Biochemist: The target is Pathogenicity island protein: MEFIGFADAQEFIKISGISEWHFEREVCANAEFRKTCMFRFGKGGKRYIEIEPALKFIKENILIRETDL

The starting antibody Fv, with VH and VL each numbered sequentially, is: VH: QVQLQESGPGLVKPSETLSLTCTVSGGSISGYFLSWIRQPPGKGLEWIGYIFDGDSQQYNPSLKSRVTISVDTAKNQFSLNLNSVTAADTAVYYCARSSDVDEEINLRLMNFPVWGQGTPVTVSS VL: DIVMTQSPLSLPVTPGEPASMSCRSSQSLVTSRGINLLDWYLQKPGQSPQLLIYLASNRFSGVSDRFSGSGSGTNFTLKISRVEAEDVGVYYCMQDLQAPITFGPGTKVDIK

Here is the predicted structure of the unmutated complex.
């Protein structure tokens, strides 16, 4: 239940366990992630990440399974 | 088209706080790494830190306890505060903005295609 | 911290001739996808640094094709095919793999 809804970027980084560096460089660099998982109230406003879809997206599209390395 | 301009005092006394502002014109500060980089006289370049979208930042560990970078979205500016300065903090201070995302490799680069002109700061008693 | 080194530190050049300089990193700058996160910058006298080469070998917009970058892993080279007077300045390499971002000490290019 703690993963329902939206988190700002700082809280999402904590929830995900992904470093701030990788979040900004690789996760937010993904255009589909920004389109489907990341939202703002307006231009220049705070970023809000929809927690469950974002975690699913990162696992499925960004992180690489150990055995696939 | 994007231009960055540093502003602030050129002389700061030891133990005081150095405060600089970078004004961005002709472009956005949102969606870019906004960095401060300094260069002591006759020496190389030292990255101070970045802020991204006003809510994500990292600092060089050598300066982390004394430095804060912040954003003023309304003025399209970002700023550097460096506390408790010494003569070792004498340098030219540059602000810089990163590239946009490189979509061919799905990576946001921490590089510096755009720099301010630099502002010299002397720490002297 | 990734330590960047450059050689030579001083490079006297003759206009019209080629020039070459090296950059080394204390650890590999290549990602698992084969991307080398290494930049080259030129700082002309009295000016801010300007980006020349990114991702080890890509020329930045507006940079002369006389400049070329190569290398991988820990060892990188910047070449100037024909040196011109406007190429005078200090050339810095920079790693973009991890924070803190670090620069090499620079190679100072001067006309003989």
């Amino acid at each position: 239940m703690e993963f329902i809804g939206f988190a700002d970027a700082q809280e999402f980084i904590k929830i995900s366990g992904i470093s701030e560096w990788h979040f900004e460089r690789e996760v937010c660099a993904n255009a589909e992630f920004r389109k489907t998982c990341m939202f703002r109230f307006g231009k220049g406003g705070k970023r809000y990440i929809e927690i469950e879809p974002a975690l699913k997206f990162i696992k499925e599209n960004i992180l690489i399974r150990e055995t696939d390395l | 088209q994007v231009q960055l301009q540093e502003s602030g005092p050129g002389l700061v006394k030891p133990s005081e706080t150095l405060s600089l502002t970078c004004t961005v014109s002709g472009g956005s500060i949102s969606g870019y790494f906004l960095s401060w980089i300094r260069q002591p006289p006759g020496k190389g370049l030292e990255w101070i830190g970045y802020i991204f979208d006003g809510d994500s930042q990292q600092y060089n560990p050598s300066l982390k306890s004394r430095v804060t970078i912040s954003v003023d979205t309304a003025k399209n500016q970002f700023s550097l505060n460096l506390n408790s300065v010494t003569a070792a903090d004498t340098a030219v201070y540059y602000c810089a903005r990163s590239s946009d995302v490189d979509e061919e490799i799905n990576l946001r680069l921490m590089n510096f295609p755009v720099w301010g002109q630099g502002t010299p700061v002397t720490v002297s008693s | 911290d990734i330590v960047m080194t450059q050689s030579p530190l001083s490079l006297p050049v003759t206009p019209g001739e080629p020039a070459s300089m090296s950059c080394r990193s204390s650890q590999s700058l290549v990602t698992s996808r084969g991307i080398n996160l290494l930049d080259w910058y030129l700082q002309k006298p009295g000016q801010s640094p300007q980006l020349l080469i990114y991702l080890a070998s890509n020329r930045f917009s507006g940079v002369s094709d006389r400049f070329s970058g190569s290398g991988s892993g820990t060892n990188f080279t910047l070449k100037i095919s024909r040196v011109e007077a406007e190429d005078v300045g200090v050339y810095y390499c920079m790693q973009d793999l991890q924070a803190p971002i670090t620069f090499g000490p620079g190679t100072k290019v001067d006309i003989k």

Structural biologist: All structures and binding outcomes here are computed predictions, not measurements.

Biochemist: What does VH F33M+R108I do?

Structural biologist: Predicted affinity is lower. Originally, VH F33 rests against target E24 and R25, while VH R108 packs against R25 and hydrogen-bonds to it through the backbone. The mutant cannot be placed reliably, so its contacts are unknown. The starting design remains our template.

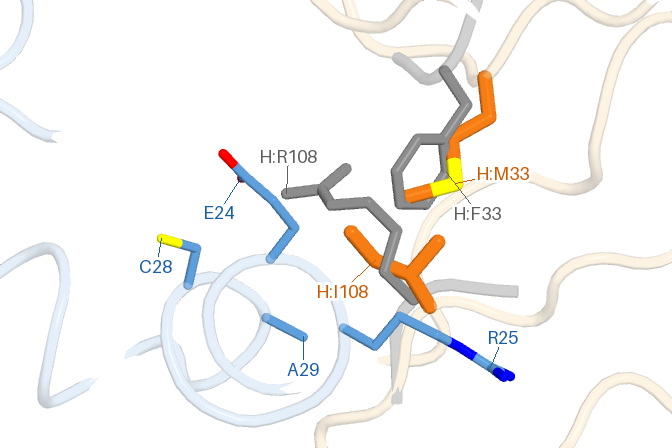
VH F33M+R108I near target E24 and R25, with old side chains gray, new ones orange and target residues blue. In every panel, a dashed line is a polar contact in that particular model; only those that persist from model to model count as bonds in the text.

Biochemist: And VH D55Y+S56K?

Structural biologist: It is predicted to bind worse. It removes VH D55's salt bridge to target R47 and the VH S56 hydroxyl beside target E20 and E24. Those polar contacts may matter, though the new pose is uncertain.

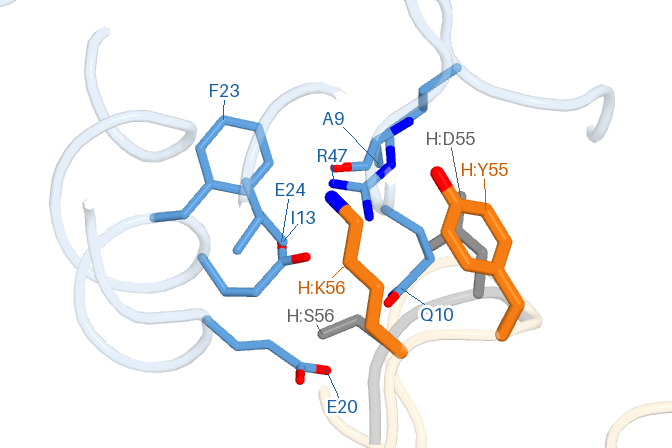
VH D55Y+S56K overlaid on the template's pose, near target E20, E24 and R47.

Biochemist: What about VH F52T + VL L37F?

Structural biologist: That is expected to reduce affinity. VH F52 lies against target E24 and R47, whereas VL L37 only grazes target R25. Without a dependable mutant structure, the cause stays open.

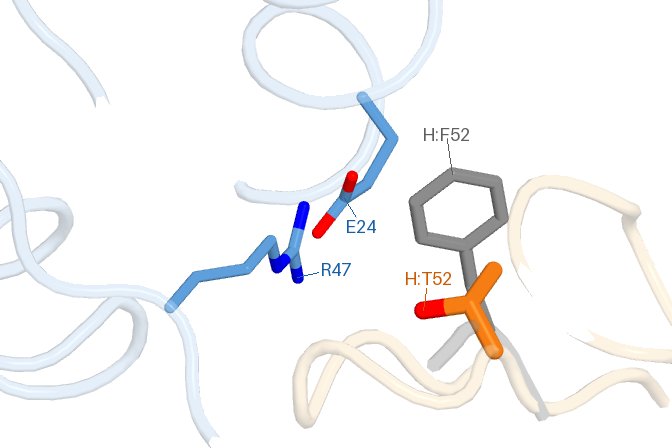
VH F52T overlaid on the template's pose, beside target E24 and R47.

Biochemist: How does VH F33D+V101F fare?

Structural biologist: Predicted affinity is lower, again with no trustworthy pose. Aspartate could be repelled by target E24, and phenylalanine might crowd target A29, where valine sits, but both are inferences.

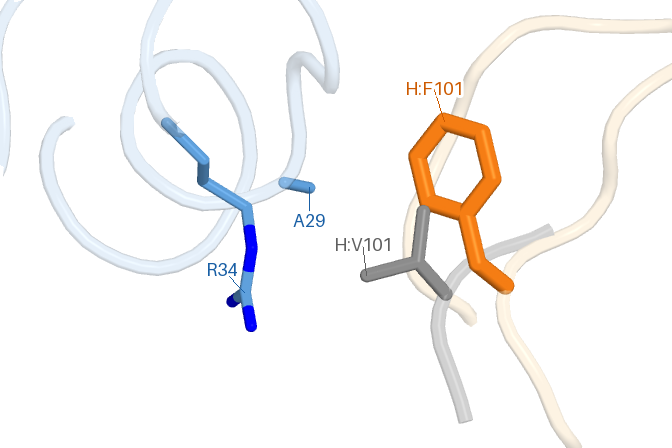
VH V101F with target A29 and R34.

Biochemist: What happens with VH F52I+M110I?

Structural biologist: It is predicted to bind better and becomes the template. VH I52 keeps target E24 but gives up R47, while VH I110 touches target R25 as well as W21. VH Y50 and Q58 gain hydrogen bonds to target E20 as VH Q57 loses one. The branched side chains may seat the loops better, though neither can be credited alone.

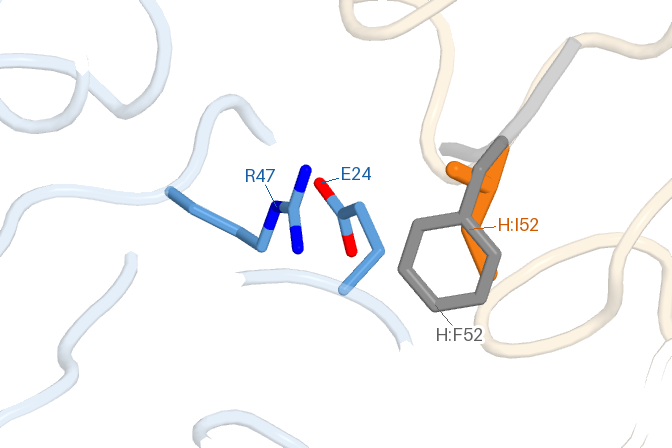
VH F52I beside target E24 and R47.

Biochemist: And VL R33K?

Structural biologist: Predicted affinity is essentially unchanged, so the template stays. The charge is conserved, and neither side chain holds a steady target contact here.

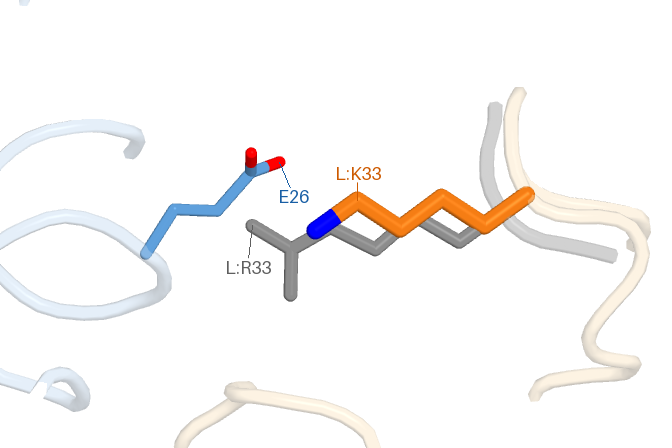
VL R33K near target E26.

Biochemist: What about VH V101I + VL D96S?

Structural biologist: The pair is expected to reduce affinity. VH I101 still meets target A29. VL S96 keeps the backbone hydrogen bond to target R25 but loses the salt bridge, a plausible cost. VH R108 also slips off target C28 and A29.

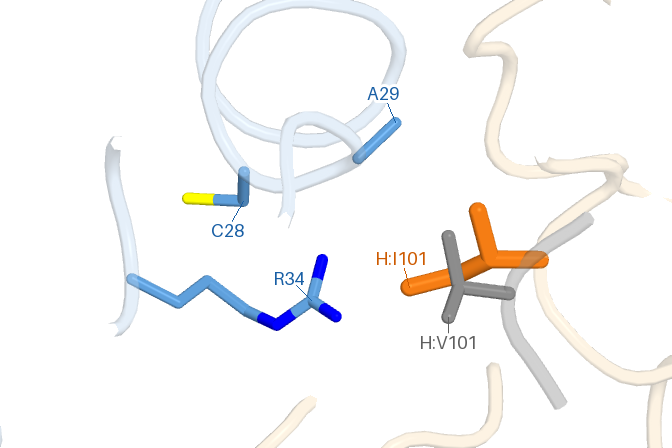
VH V101I near target C28, A29 and R34.

Biochemist: What does VH G54S do?

Structural biologist: Predicted affinity is higher, and the mutation is kept. Glycine has no lasting contact, whereas serine hydrogen-bonds to the backbone of target G44. Neighboring VH D55 gains contacts with target K46 and the R47 backbone. Anchoring CDR-H2 to this target loop seems to outweigh packing lost at VH Y50 and I52.

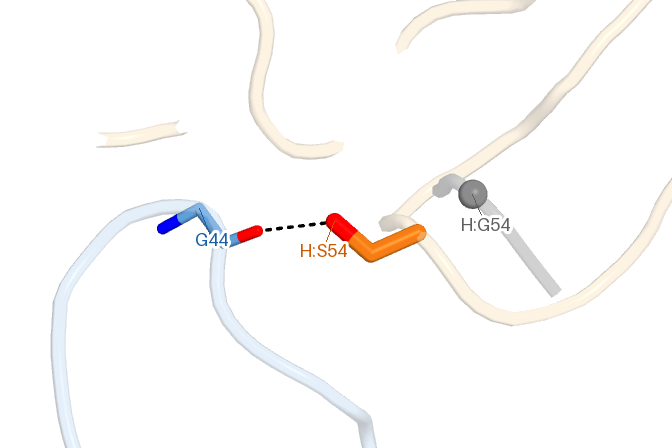
VH G54S beside target G44.

Biochemist: How about VL L37F+A99P?

Structural biologist: This mutant is predicted to bind worse. VL F37 gains packing against target R25, and VL P99 against W21. However, VH D55 loses its newly gained contacts, and VH Q58 its hydrogen bond to target E20. Added packing on one side may disturb the other.

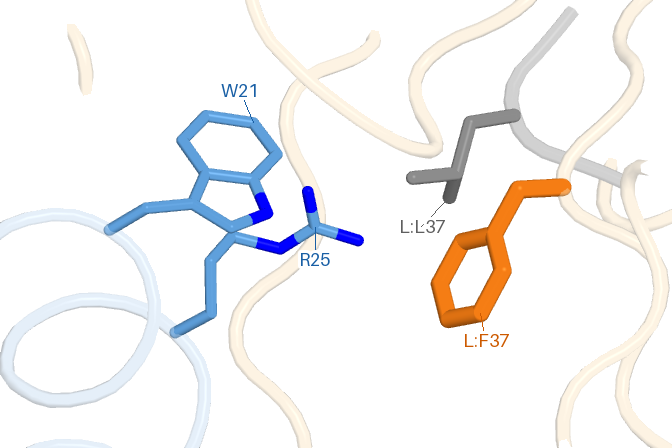
VL L37F with target W21 and R25.

Biochemist: And VH S30D+D53Y?

Structural biologist: It is expected to enhance affinity and becomes the template. VH position 53 trades salt bridges with target R40 and R47 for a tyrosine lying against M38, R40 and R47. Meanwhile, VH position 30 turns a hydrogen bond with target R40 into a salt bridge. The charge pairing relocates, which may free position 53 to cover more surface.

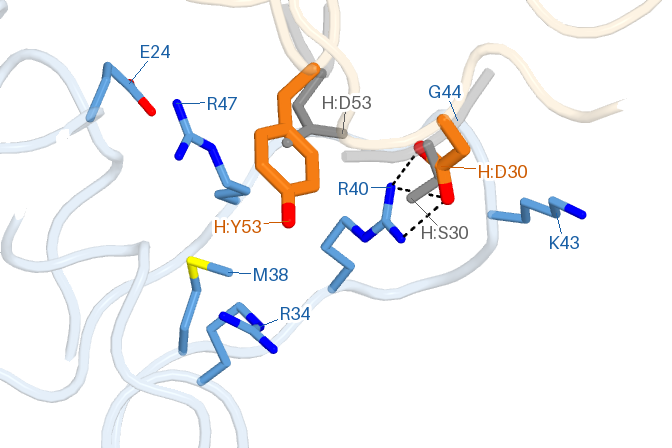
VH S30D+D53Y near target M38, R40 and R47.

Biochemist: What comes of VH D55S + VL L97I?

Structural biologist: Lower predicted affinity. VH S55 loses the salt bridge to target R47 and the hydrogen bonds to Q10 and R47; relieving possible repulsion from target E24 apparently does not compensate. VL I97 also loses a backbone hydrogen bond to target W21, so either mutation could contribute.

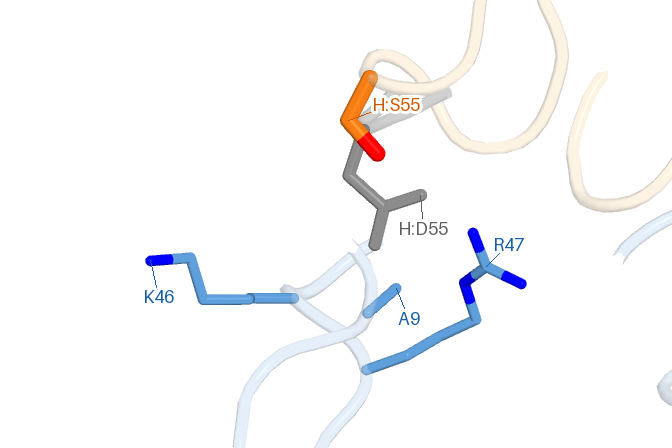
VH D55S near target A9, K46 and R47.

Biochemist: What about VL T31D+Q98E+A99P?

Structural biologist: It is predicted to bind better, and all three carry forward. VL position 31 still lacks a steady contact, VL position 98 still just brushes target W21, and proline rests on W21 as alanine does in the template. Those contacts explain little. The benefit may be indirect, since VH Y50 and Q58 regain hydrogen bonds to target E20. VL A99P also appears in an unfavorable mutant, so its own effect is unresolved.

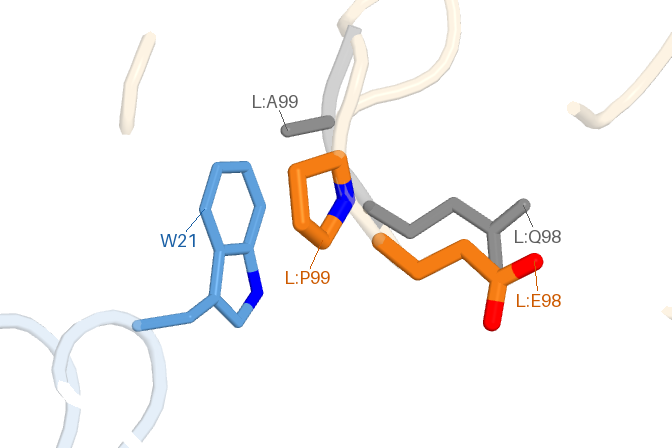
VL Q98E+A99P beside target W21.

Biochemist: How does VH S56Q+I110A compare?

Structural biologist: Predicted affinity is far lower. VH Q56 still touches target E24 but loses serine's hydrogen bonds to E20 and E24, while VH A110 no longer reaches target W21 or R25. Glutamine may be too long and alanine too short for this helix face. VH D55 loses its hydrogen bonds too.

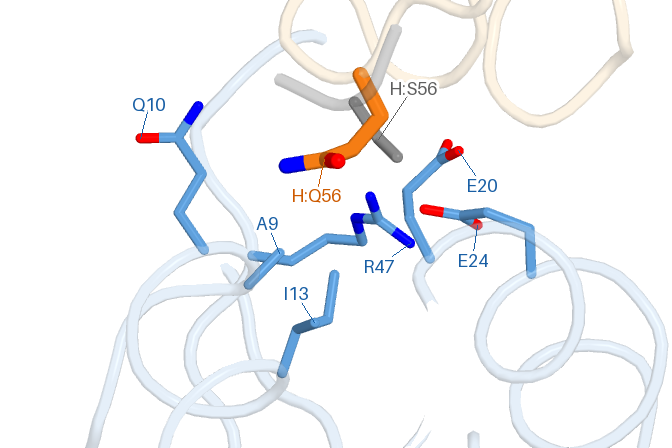
VH S56Q near target E20 and E24.

Biochemist: And VH L107H+R108Y + VL D96H?

Structural biologist: That is expected to reduce affinity. VH H107 loses leucine's packing against target R25 and E26, VH Y108 touches target A29 instead of holding R25, and VL H96 loses both the salt bridge and the hydrogen bond to R25. Dismantling that arginine's surroundings is the likely cause.

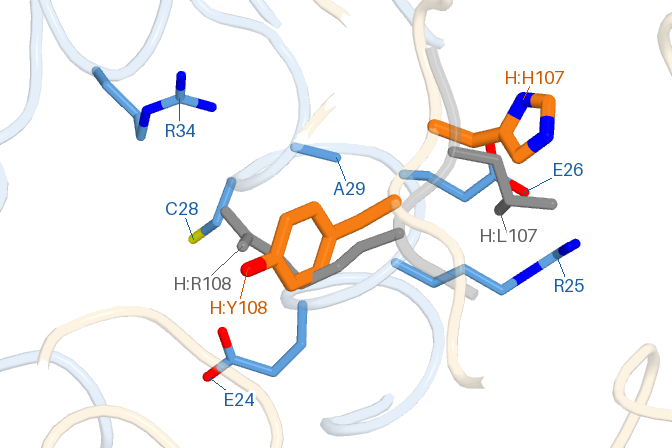
VH L107H+R108Y near target R25, E26 and A29.

Biochemist: What does VH L109I do?

Structural biologist: It is predicted to bind about equally well, leaving the template in place. Either isomer only skims target R25, and a new salt bridge between VH E103 and target R34 brings no evident gain.

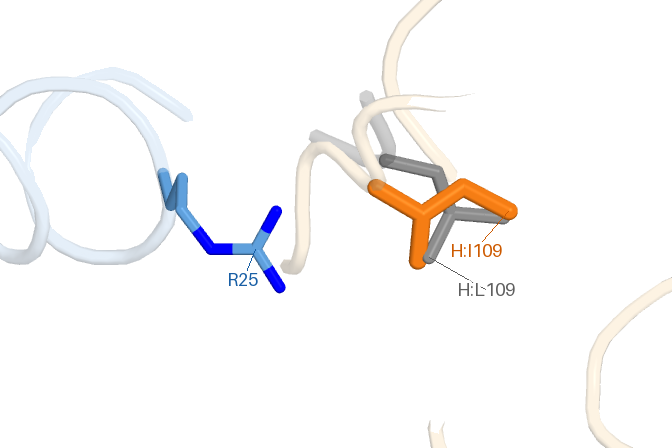
VH L109I near target R25.

Biochemist: Which design comes out best overall?

Structural biologist: The one carrying VH S30D+F52I+D53Y+G54S+M110I and VL T31D+Q98E+A99P. Its predicted affinity is far higher than the starting design's, and its interface is modelled with confidence: VH: QVQLQESGPGLVKPSETLSLTCTVSGGSIDGYFLSWIRQPPGKGLEWIGYIIYSDSQQYNPSLKSRVTISVDTAKNQFSLNLNSVTAADTAVYYCARSSDVDEEINLRLINFPVWGQGTPVTVSS VL: DIVMTQSPLSLPVTPGEPASMSCRSSQSLVDSRGINLLDWYLQKPGQSPQLLIYLASNRFSGVSDRFSGSGSGTNFTLKISRVEAEDVGVYYCMQDLEPPITFGPGTKVDIK

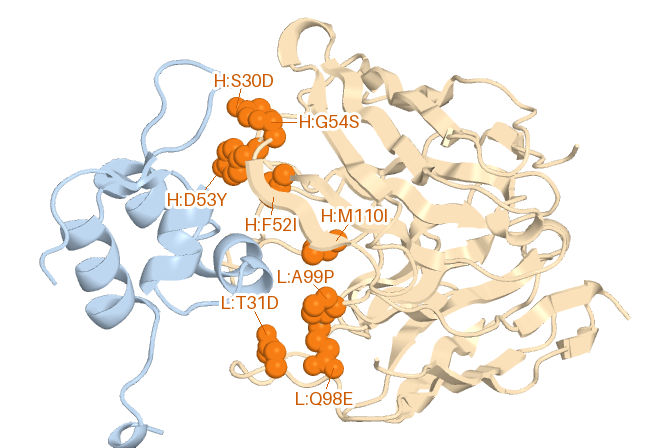
The whole final complex, with the target pale blue, the binder pale orange and side chains differing from the start as orange spheres.

Biochemist: So what does this target want from a binder?

Structural biologist: The predictions favor hydrophobic packing around the target's helical W21, E24 and R25, supplied by VH F33, I52, L107 and I110, with VL P99 and I101 beside W21. Polar partners complete that grip: an acid at VL 96 and the VH R108 backbone for target R25, and hydrogen-bond donors at VH Y50, S56 and Q58 for target E20.

At the target's basic loop, they favor acids at VH 30 and 55, facing R40 and R47, with an aromatic at VH 53 against both. Serine is preferred to glycine at VH 54, although its hydrogen bond is not among the final contacts.

They disfavor mutants that remove the acids at VH 55 or VL 96, replace VH F33 or R108, enlarge VH S56 or shrink VH I110. Each of those changes comes with companion mutations, so the individual penalties remain inferences.